The binder covers a stretch of β-strands and neighboring loops on a DUF3617 family protein from Henriciella, a surface where nonpolar side chains lie among charged ones. All structures and effects on binding described here come from computer prediction, not experiment.

Target sequence: MIARPALAASLLMLTGLASPATAQSSVPLPPNLAGLWSFEADLEAICKFNGHARLMPTSDPARFDCELTAEQDCPAADVHYIVQQSCSVDIVDGVATVRSTIETFLVGEPTNGYLPDNFQLVIHDESHLEGVLLGSGAYPAEWRRAEGAIS

Starting binder sequence: MALNRFNAAELLNDAVIAAFAENGISFPELYERFEGLSRTEAVEEFAKLLRIIQKKRRKKRRKFRFFFKR

Computed backbone of the complex, before any changes:
Amino acid sequence: MIARPALAASLLMLTGLASPATAQSSVPLPPNLAGLWSFEADLEAICKFNGHARLMPTSDPARFDCELTAEQDCPAADVHYIVQQSCSVDIVDGVATVRSTIETFLVGEPTNGYLPDNFQLVIHDESHLEGVLLGSGAYPAEWRRAEGAIS
Amino acid sequence: MALNRFNAAELLNDAVIAAFAENGISFPELYERFEGLSRTEAVEEFAKLLRIIQKKRRKKRRKFRFFFKR
């Protein structure tokens, strides 16, 4: 019986693989908001404000990277913007906070008067967020899944 | 902290406070409405207040348009 080689090998095996398995978490995960979303905001019928956002998971399940494109169309004021923005989404206490940075004006002359489109959204469920748009003003806003539009 | 209770730094910037004041809701009234709310309750109350202001603005526009269109 070769007990000495087995004892040495078992010490090396104990240090190798068992310890990393404790990285598994038992803490409840936040809502999974990854994927494609459509959004709207109520600019009092003066303007149409809508767009799409793509949320990407990060190593933190409460944080998403995102990209959004927003369209603001106010025909009576001869205003039309389509603006691509990078963003982040943080979930805290049932609220998704969207913080944006302007990247590109696809339509409309670049201007400092167009502020980043930020949001504070109550998470109703993984397909429906509702709250406020915070830009140059504050407006009621809603986010719904765009990927689930096939019905 | 009492200021954190308000949690208003993300919701009640200077432009928002000015917009509410222009529509008859002062900062002390805003503070009263948000006092003791959770984060979700604060966002819901904020959205509710915005809808109230929009309704008041529509009423003012109808009255103003009627008065000047005589």
């Amino acid at each position: 019986m070769i007990a000495r080689p087995a004892l040495a090998a078992s010490l090396l095996m104990l240090t190798g693989l068992a310890s990393p398995a404790t990285a598994q978490s038992s803490v409840p995960l936040p809502p999974n908001l990854a994927g494609l979303w459509s959004f709207e905001a109520d600019l009092e019928a003066i303007c149409k404000f809508n767009g799409h956002a793509r949320l990407m998971p990060t190593s933190d399940p409460a944080r998403f990277d995102c990209e959004l494109t927003a369209e603001q169309d106010c025909p009576a004021a001869d205003v039309h913007y389509i603006v691509q923005q990078s963003c982040s989404v943080d979930i805290v206490d049932g609220v998704a906070t969207v913080r944006s940075t302007i990247e590109t004006f696809l339509v409309g002359e670049p201007t400092n008067g167009y502020l980043p489109d930020n949001f504070q959204l109550v998470i109703h469920d993984e397909s429906h967020l509702e709250g406020v748009l915070l830009g140059s003003g504050a407006y009621p806003a809603e986010w719904r899944r765009a990927e689930g539009a096939i019905s | 902290m009492a200021l954190n209770r308000f949690n208003a730094a993300e919701l009640l910037n200077d432009a928002v406070i000015a917009a509410f004041a222009e529509n008859g809701i002062s900062f002390p009234e805003l503070y009263e409405r948000f006092e003791g709310l959770s984060r979700t309750e604060a966002v819901e109350e904020f959205a509710k207040l915005l809808r109230i202001i929009q309704k008041k603005r529509r009423k003012k526009r109808r009255k103003f348009r009627f008065f000047f269109k005589r």

The 70-residue binder makes contact mainly through helix 3. Its Arg39, Thr40 and Val43 lie around the target's Val95, its Phe46 and Leu50 cover Val132, and its Arg51, Arg57 and Arg61 pair with glutamates. Below, substituted residues always belong to the binder, and their partners to the target. Each design is built on, and compared with, the best design so far.

The first design changes Thr40 to Val and Phe68 to Tyr. Thr40 rests against Gly94, Val95 and Val122, while Phe68, in a loop, has no lasting contact. The design is superior by the score, and both substitutions are kept. The binder shifts, with Val40 against Gly94 and Val122 and Tyr68 still free. Exchanging a hydroxyl for a methyl may suit this nonpolar spot, though neither change is tested alone.

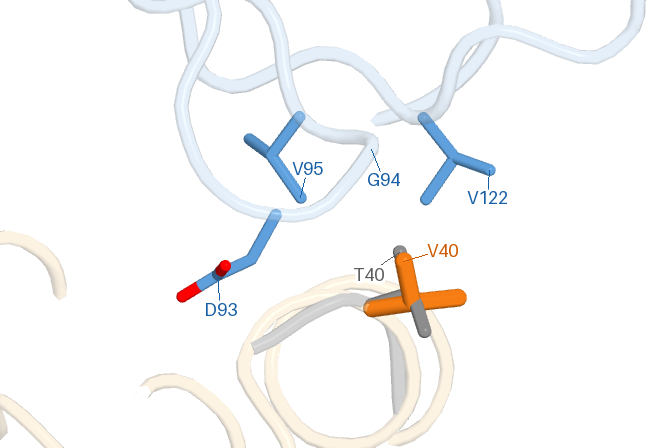
Thr40 to Val beside Gly94, Val95 and Val122, with the old side chain gray, the new one orange and target residues blue. Dashes in these pictures mark polar contacts in a single prediction; the text counts only contacts that most of the models share.

Next come Glu10 to Met and Arg51 to Tyr. Glu10, in the N-terminal loop, forms a salt bridge with Arg99 and a hydrogen bond with Gln120; Arg51 pairs with Glu130 and touches Pro140. The calculation strongly disfavors the result and finds no reliable binding position. Both replacements are uncharged, so lost salt bridges are a plausible cause.

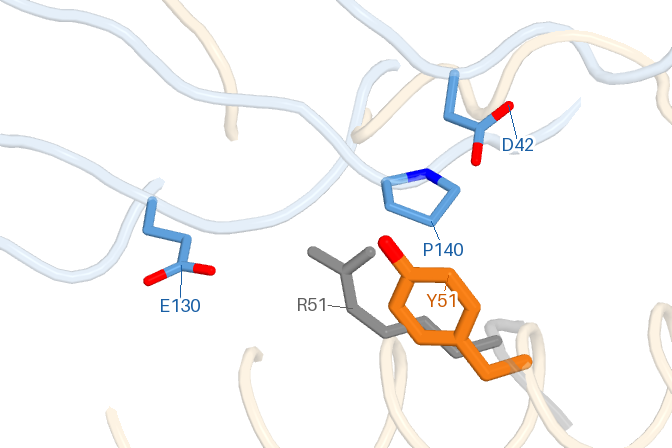
Arg51 to Tyr, laid onto the earlier pose, near Glu130 and Pro140.

Another design combines Glu10 to Trp, Arg39 to Ile, Leu50 to Met and Arg57 to Tyr. Glu10 and Arg57 pair with Arg99 and Glu44 respectively, Arg39 lies on Val92, Asp93 and Val95, and Leu50 covers Val132, Ala138, Tyr139 and Pro140. It is far inferior by the score and cannot be placed with confidence. Removing so much charge may be responsible, but no single substitution can be blamed.

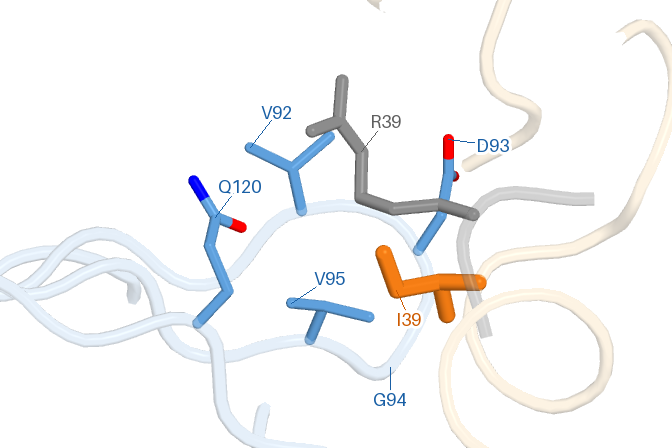
Arg39 to Ile, laid onto the earlier pose, near Val92, Asp93 and Val95.

Leu50 to Val, made alone, shortens the helix 3 side chain that spans Val132 and Ala138 through Pro140. The score is essentially unchanged, and leucine stays. In a shifted pose, Val50 loses Val132 but holds the rest, suggesting that full reach across this patch is dispensable.

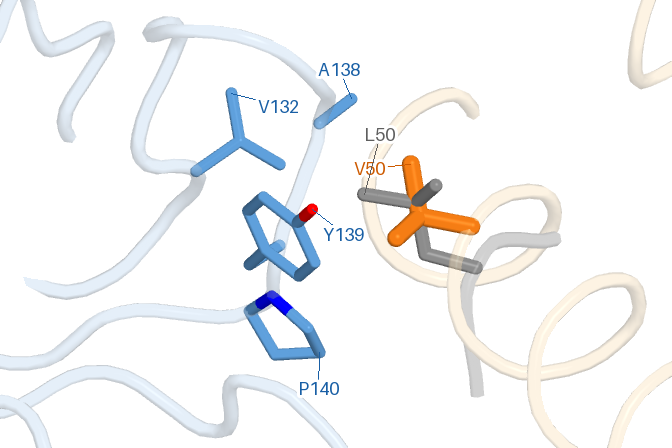
Leu50 to Val beside Val132, Ala138, Tyr139 and Pro140.

Ala2 to His alters a loop residue with no steady partner. The calculation has no real preference, and the change is dropped. His2 also finds no partner. The binder shifts and Arg39 gains a hydrogen bond to Thr97, without evident benefit.

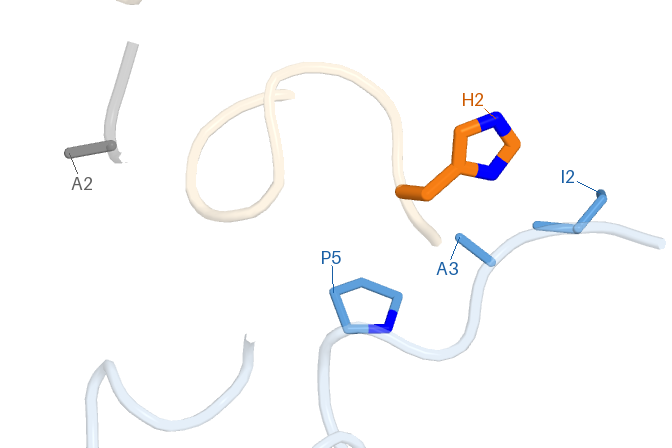
Ala2 to His near the target's Ile2, Ala3 and Pro5, with the old binder laid onto the new pose.

Ala2 to Gln is then paired with Arg39 to Tyr, which replaces the side chain lying along Val92, Asp93 and Val95. This pair is heavily disfavored by the calculation, and its placement is uncertain. Since position 2 tolerates histidine, suspicion falls on Tyr39, whose rigid ring may fit poorly where a flexible, positive chain lay beside an aspartate.

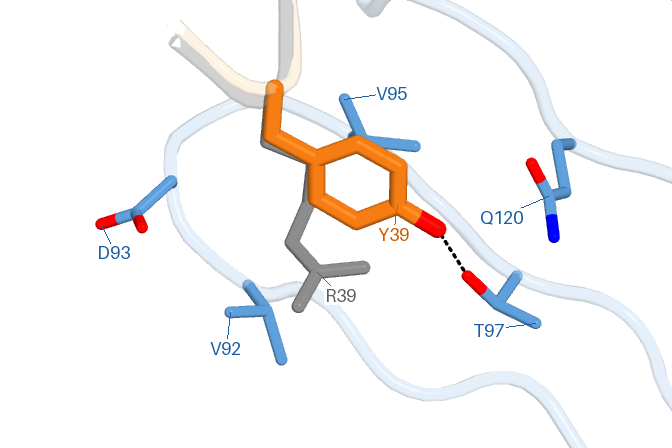
Arg39 to Tyr near Val92, Asp93 and Val95.

Met1 to Asn and Lys48 to Arg involve a terminal residue and a helix 3 residue, neither in steady touch with the target. The calculation favors this design, which becomes the best so far. The new side chains make no lasting contacts either, so the interface does not explain the gain.

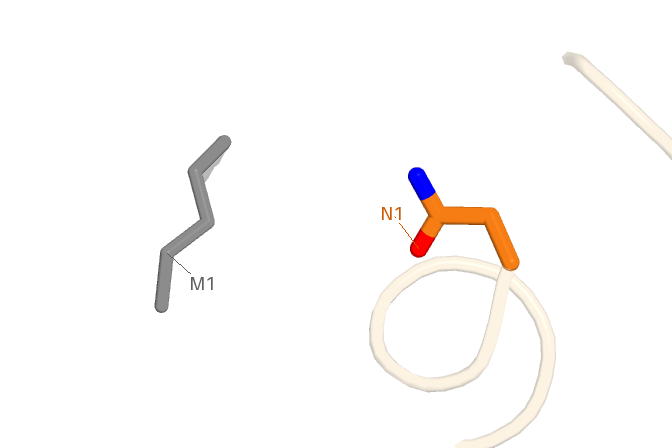
Met1 to Asn, with the old binder laid onto the new pose and no target residue close enough to draw.

The following design carries Glu10 to Gln, Leu50 to Val, Gln54 to Ser and Arg58 to Pro. Glu10 engages Arg99 and Gln120, and Leu50 covers the patch around Tyr139. Gln54 hydrogen-bonds to the Asp42 backbone and touches Glu44 and Pro140, while Arg58 forms a salt bridge with Asp42. By the score it is greatly inferior, with no dependable pose. Val50 is tolerated alone, so likelier causes are the lost charges, serine's short reach, or proline disrupting helix 3.

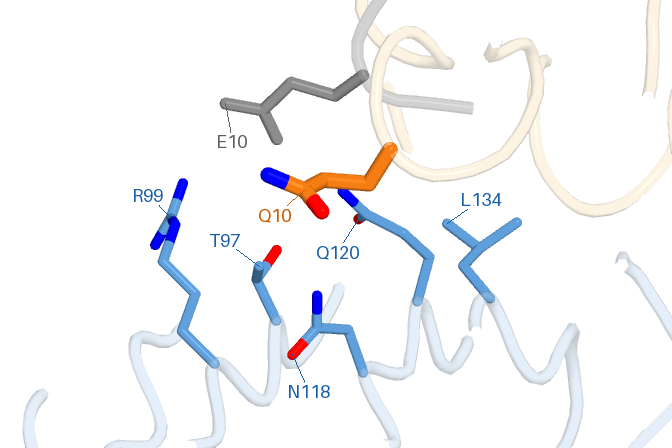
Glu10 to Gln, laid onto the earlier pose, near Arg99 and Gln120.

Val40 to Leu and Val43 to Tyr enlarge neighbors on one face of helix 3. Val40 meets Gly94 and Val122, and Val43 meets Val95, Gln120 and Val122. The calculation disfavors them by a wide margin and settles on no convincing complex. The helix probably lies too close to the strands here to accept the combined bulk.

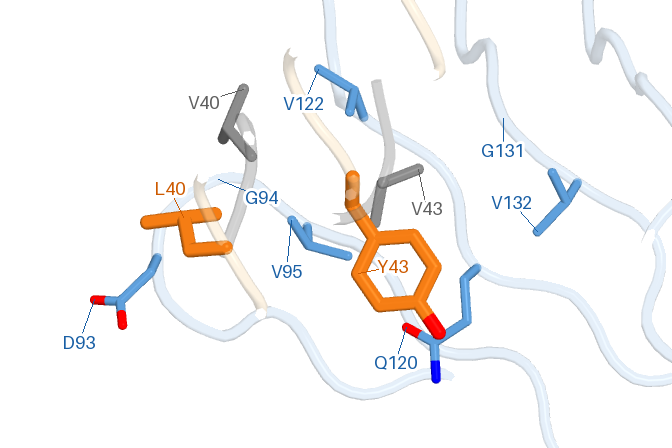
Val43 to Tyr and Val40 to Leu near Gly94, Val95, Gln120 and Val122.

Leu50 to Ala and Arg57 to Ile replace the residue over Val132 and Ala138 through Pro140, and a salt-bridge partner of Glu44. The outcome is inferior by the score. Ala50 loses Val132, and Ile57 merely touches Glu44. As the binder shifts, its Val16 reaches Gly137, but Gln54 lets go of Asp42 and Glu44. Valine at position 50 also gives up Val132 at no cost, so the weakened polar contacts may matter more, although alanine could simply be too small.

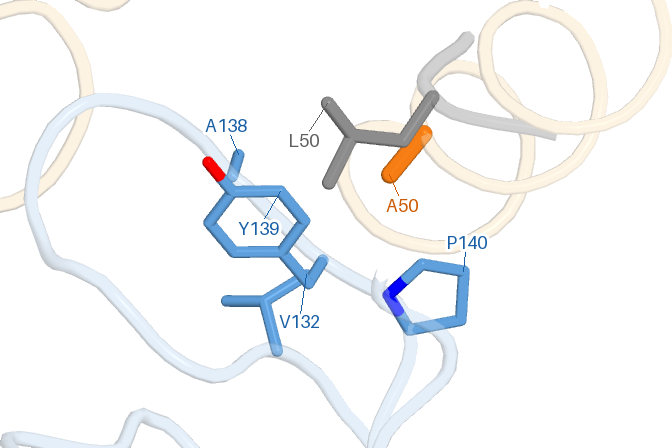
Leu50 to Ala beside Val132, Ala138, Tyr139 and Pro140.

Ala15 to Ser changes a helix 1 residue that grazes Ser136, and Arg58 to Ala removes the partner of Asp42. The design is about level by the score and is not adopted. Neither new residue keeps a steady contact, so this particular salt bridge appears expendable.

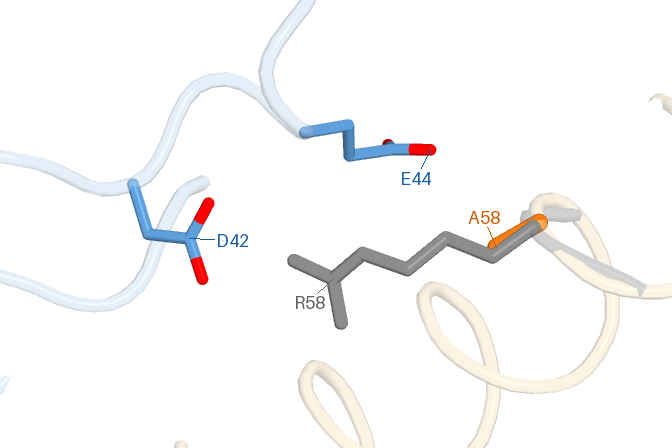
Arg58 to Ala near Asp42 and Glu44.

Ala19 to Gln lengthens a helix 1 residue that has no regular contact. This design is favored by the calculation and is carried forward. Gln19 hydrogen-bonds to the backbone of Ala138. The pose shifts, so that the binder's Asn13 bonds to the Gly135 backbone and Val16 rests on Gly137, while Glu10 loses its bond to Gln120. The longer amide side chain seems to anchor helix 1 on backbone that alanine cannot reach.

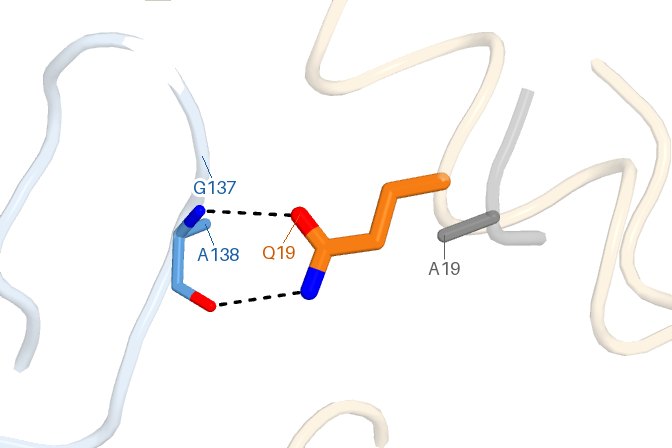
Ala19 to Gln beside Gly137 and Ala138.

Arg5 to Lys, Leu11 to Ile, Arg39 to Asn and Arg58 to Asn arrive together. Arg5 brushes Gln120; Leu11 lies on Asn118, Gln120 and Leu134; Arg39 lies on Val92, Asp93 and Val95; and Arg58 now has no steady partner. The design proves inferior by the score. Lys5 is free, Ile11 retains only Leu134, Asn39 loses Val92, and Asn58 just grazes Ala45. Gln54 also slips off Glu44. Thinner packing at positions 11 and 39 is a reasonable, though unisolated, explanation.

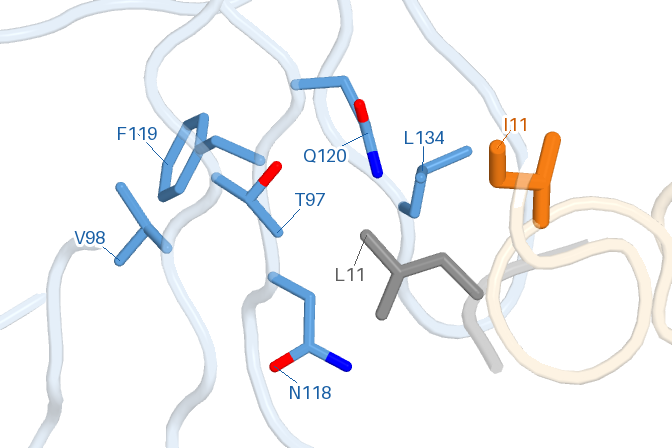
Leu11 to Ile near Asn118, Gln120 and Leu134.

Ala15 to Gly and Leu50 to Ile revisit the light contact with Ser136 and the patch from Val132 to Pro140. The calculation is indifferent, and neither is retained. Both residues keep their partners, and Gln19 additionally leans on Ala138. Isoleucine apparently covers this nonpolar surface as well as leucine does.

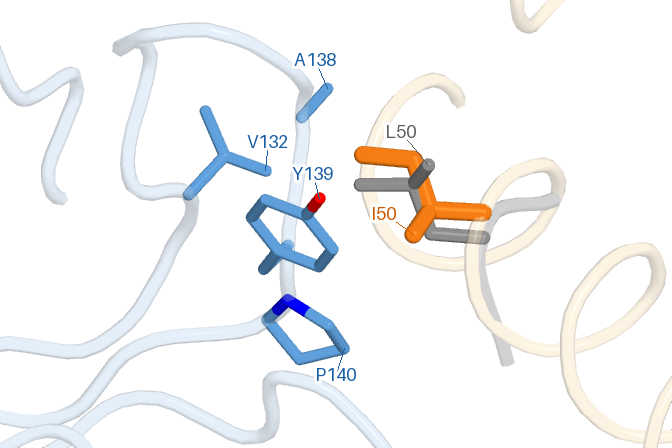
Leu50 to Ile beside Val132, Ala138, Tyr139 and Pro140.

A further design joins Asn13 to Thr, Ala15 to Gly, Leu50 to Val and Arg65 to Gly. Asn13 bonds to the Gly135 backbone, Ala15 grazes Ser136, Leu50 covers its usual patch, and Arg65 is unengaged in a loop. The combination is superior by the score and becomes the best design so far. Thr13 and Gly15 preserve the old contacts, Val50 releases Val132, and Gly65 stays free. In the shifted pose, Gln19 presses on Ala138 and Arg39 forms a salt bridge with Asp93, while Leu11 leaves Gln120. The gain may come from this reseating, and no one substitution can claim it.

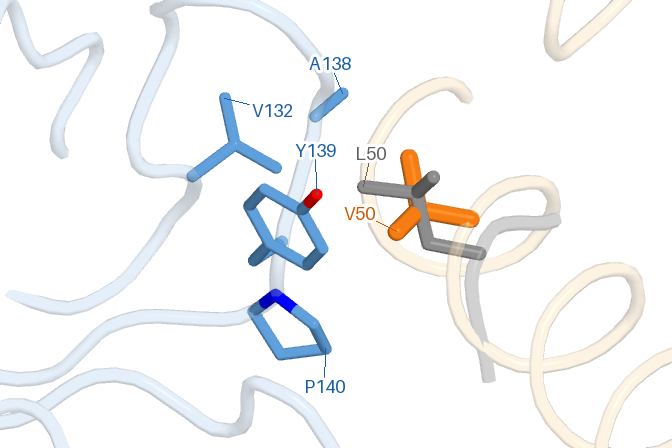
Leu50 to Val near Val132, Ala138, Tyr139 and Pro140.

Val16 to Ala trims a helix 1 side chain that sits on Gly137 and Ala138. The calculation disfavors it, so valine stays. Ala16 only skims Ala138. Although Leu11 regains Gln120, Phe6 leaves Leu134, Gln19 no longer packs against Ala138, and the Arg39 salt bridge breaks. Valine's bulk thus appears to support contacts well beyond its own.

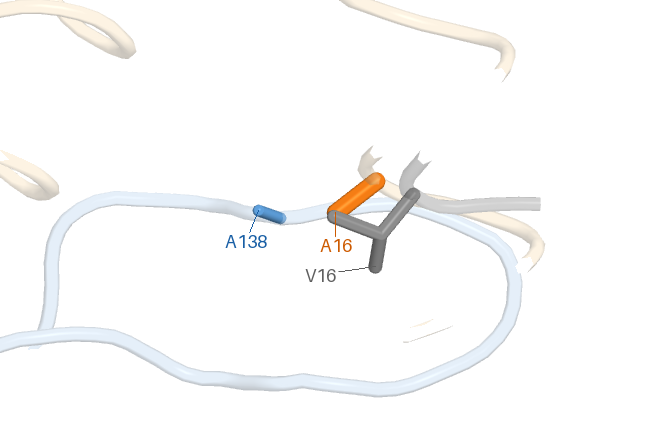
Val16 to Ala beside Ala138, with the old binder laid onto the new pose.

The best design overall carries Met1 to Asn, Asn13 to Thr, Ala15 to Gly, Ala19 to Gln, Thr40 to Val, Lys48 to Arg, Leu50 to Val, Arg65 to Gly and Phe68 to Tyr. It is far superior to the start by the score, and its interface is predicted with confidence.

Final binder sequence: NALNRFNAAELLTDGVIAQFAENGISFPELYERFEGLSRVEAVEEFARLVRIIQKKRRKKRRKFGFFYKR

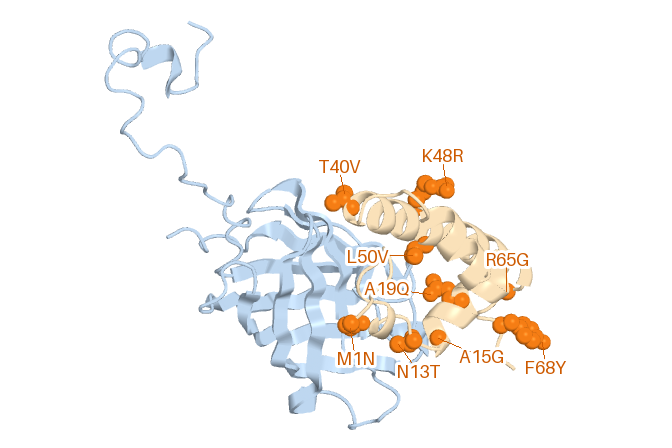
The whole final complex, with the target pale blue, the binder pale orange and side chains that differ from the start as orange spheres.

On this target, the predictions favor a nonpolar face on helix 3: compact valines at binder positions 40 and 43 against the target's Val122, Phe46 over Val132 and Leu134, and valine, leucine or isoleucine at 50. Around it they favor complementary charges, with Glu10 facing Arg99, Arg39 facing Asp93, Arg51 facing Glu130 and Arg57 facing Glu44, and with Gln54 reaching the Asp42 backbone. These assignments rest on modelled contacts and combined substitutions rather than single tests.

The clearest individual evidence concerns helix 1, where the predictions favor valine at 16 against Gly137 and Ala138, and glutamine at 19 to bond to the Ala138 backbone. Nearby, Thr13 holds the Gly135 backbone, and Phe6 and Leu11 cover Leu134. The calculations argue against shrinking position 16, enlarging 40 and 43 together, placing proline within helix 3, and stripping charge from the rim, especially at Glu10 and Arg39, whose replacement appears only in disfavored designs.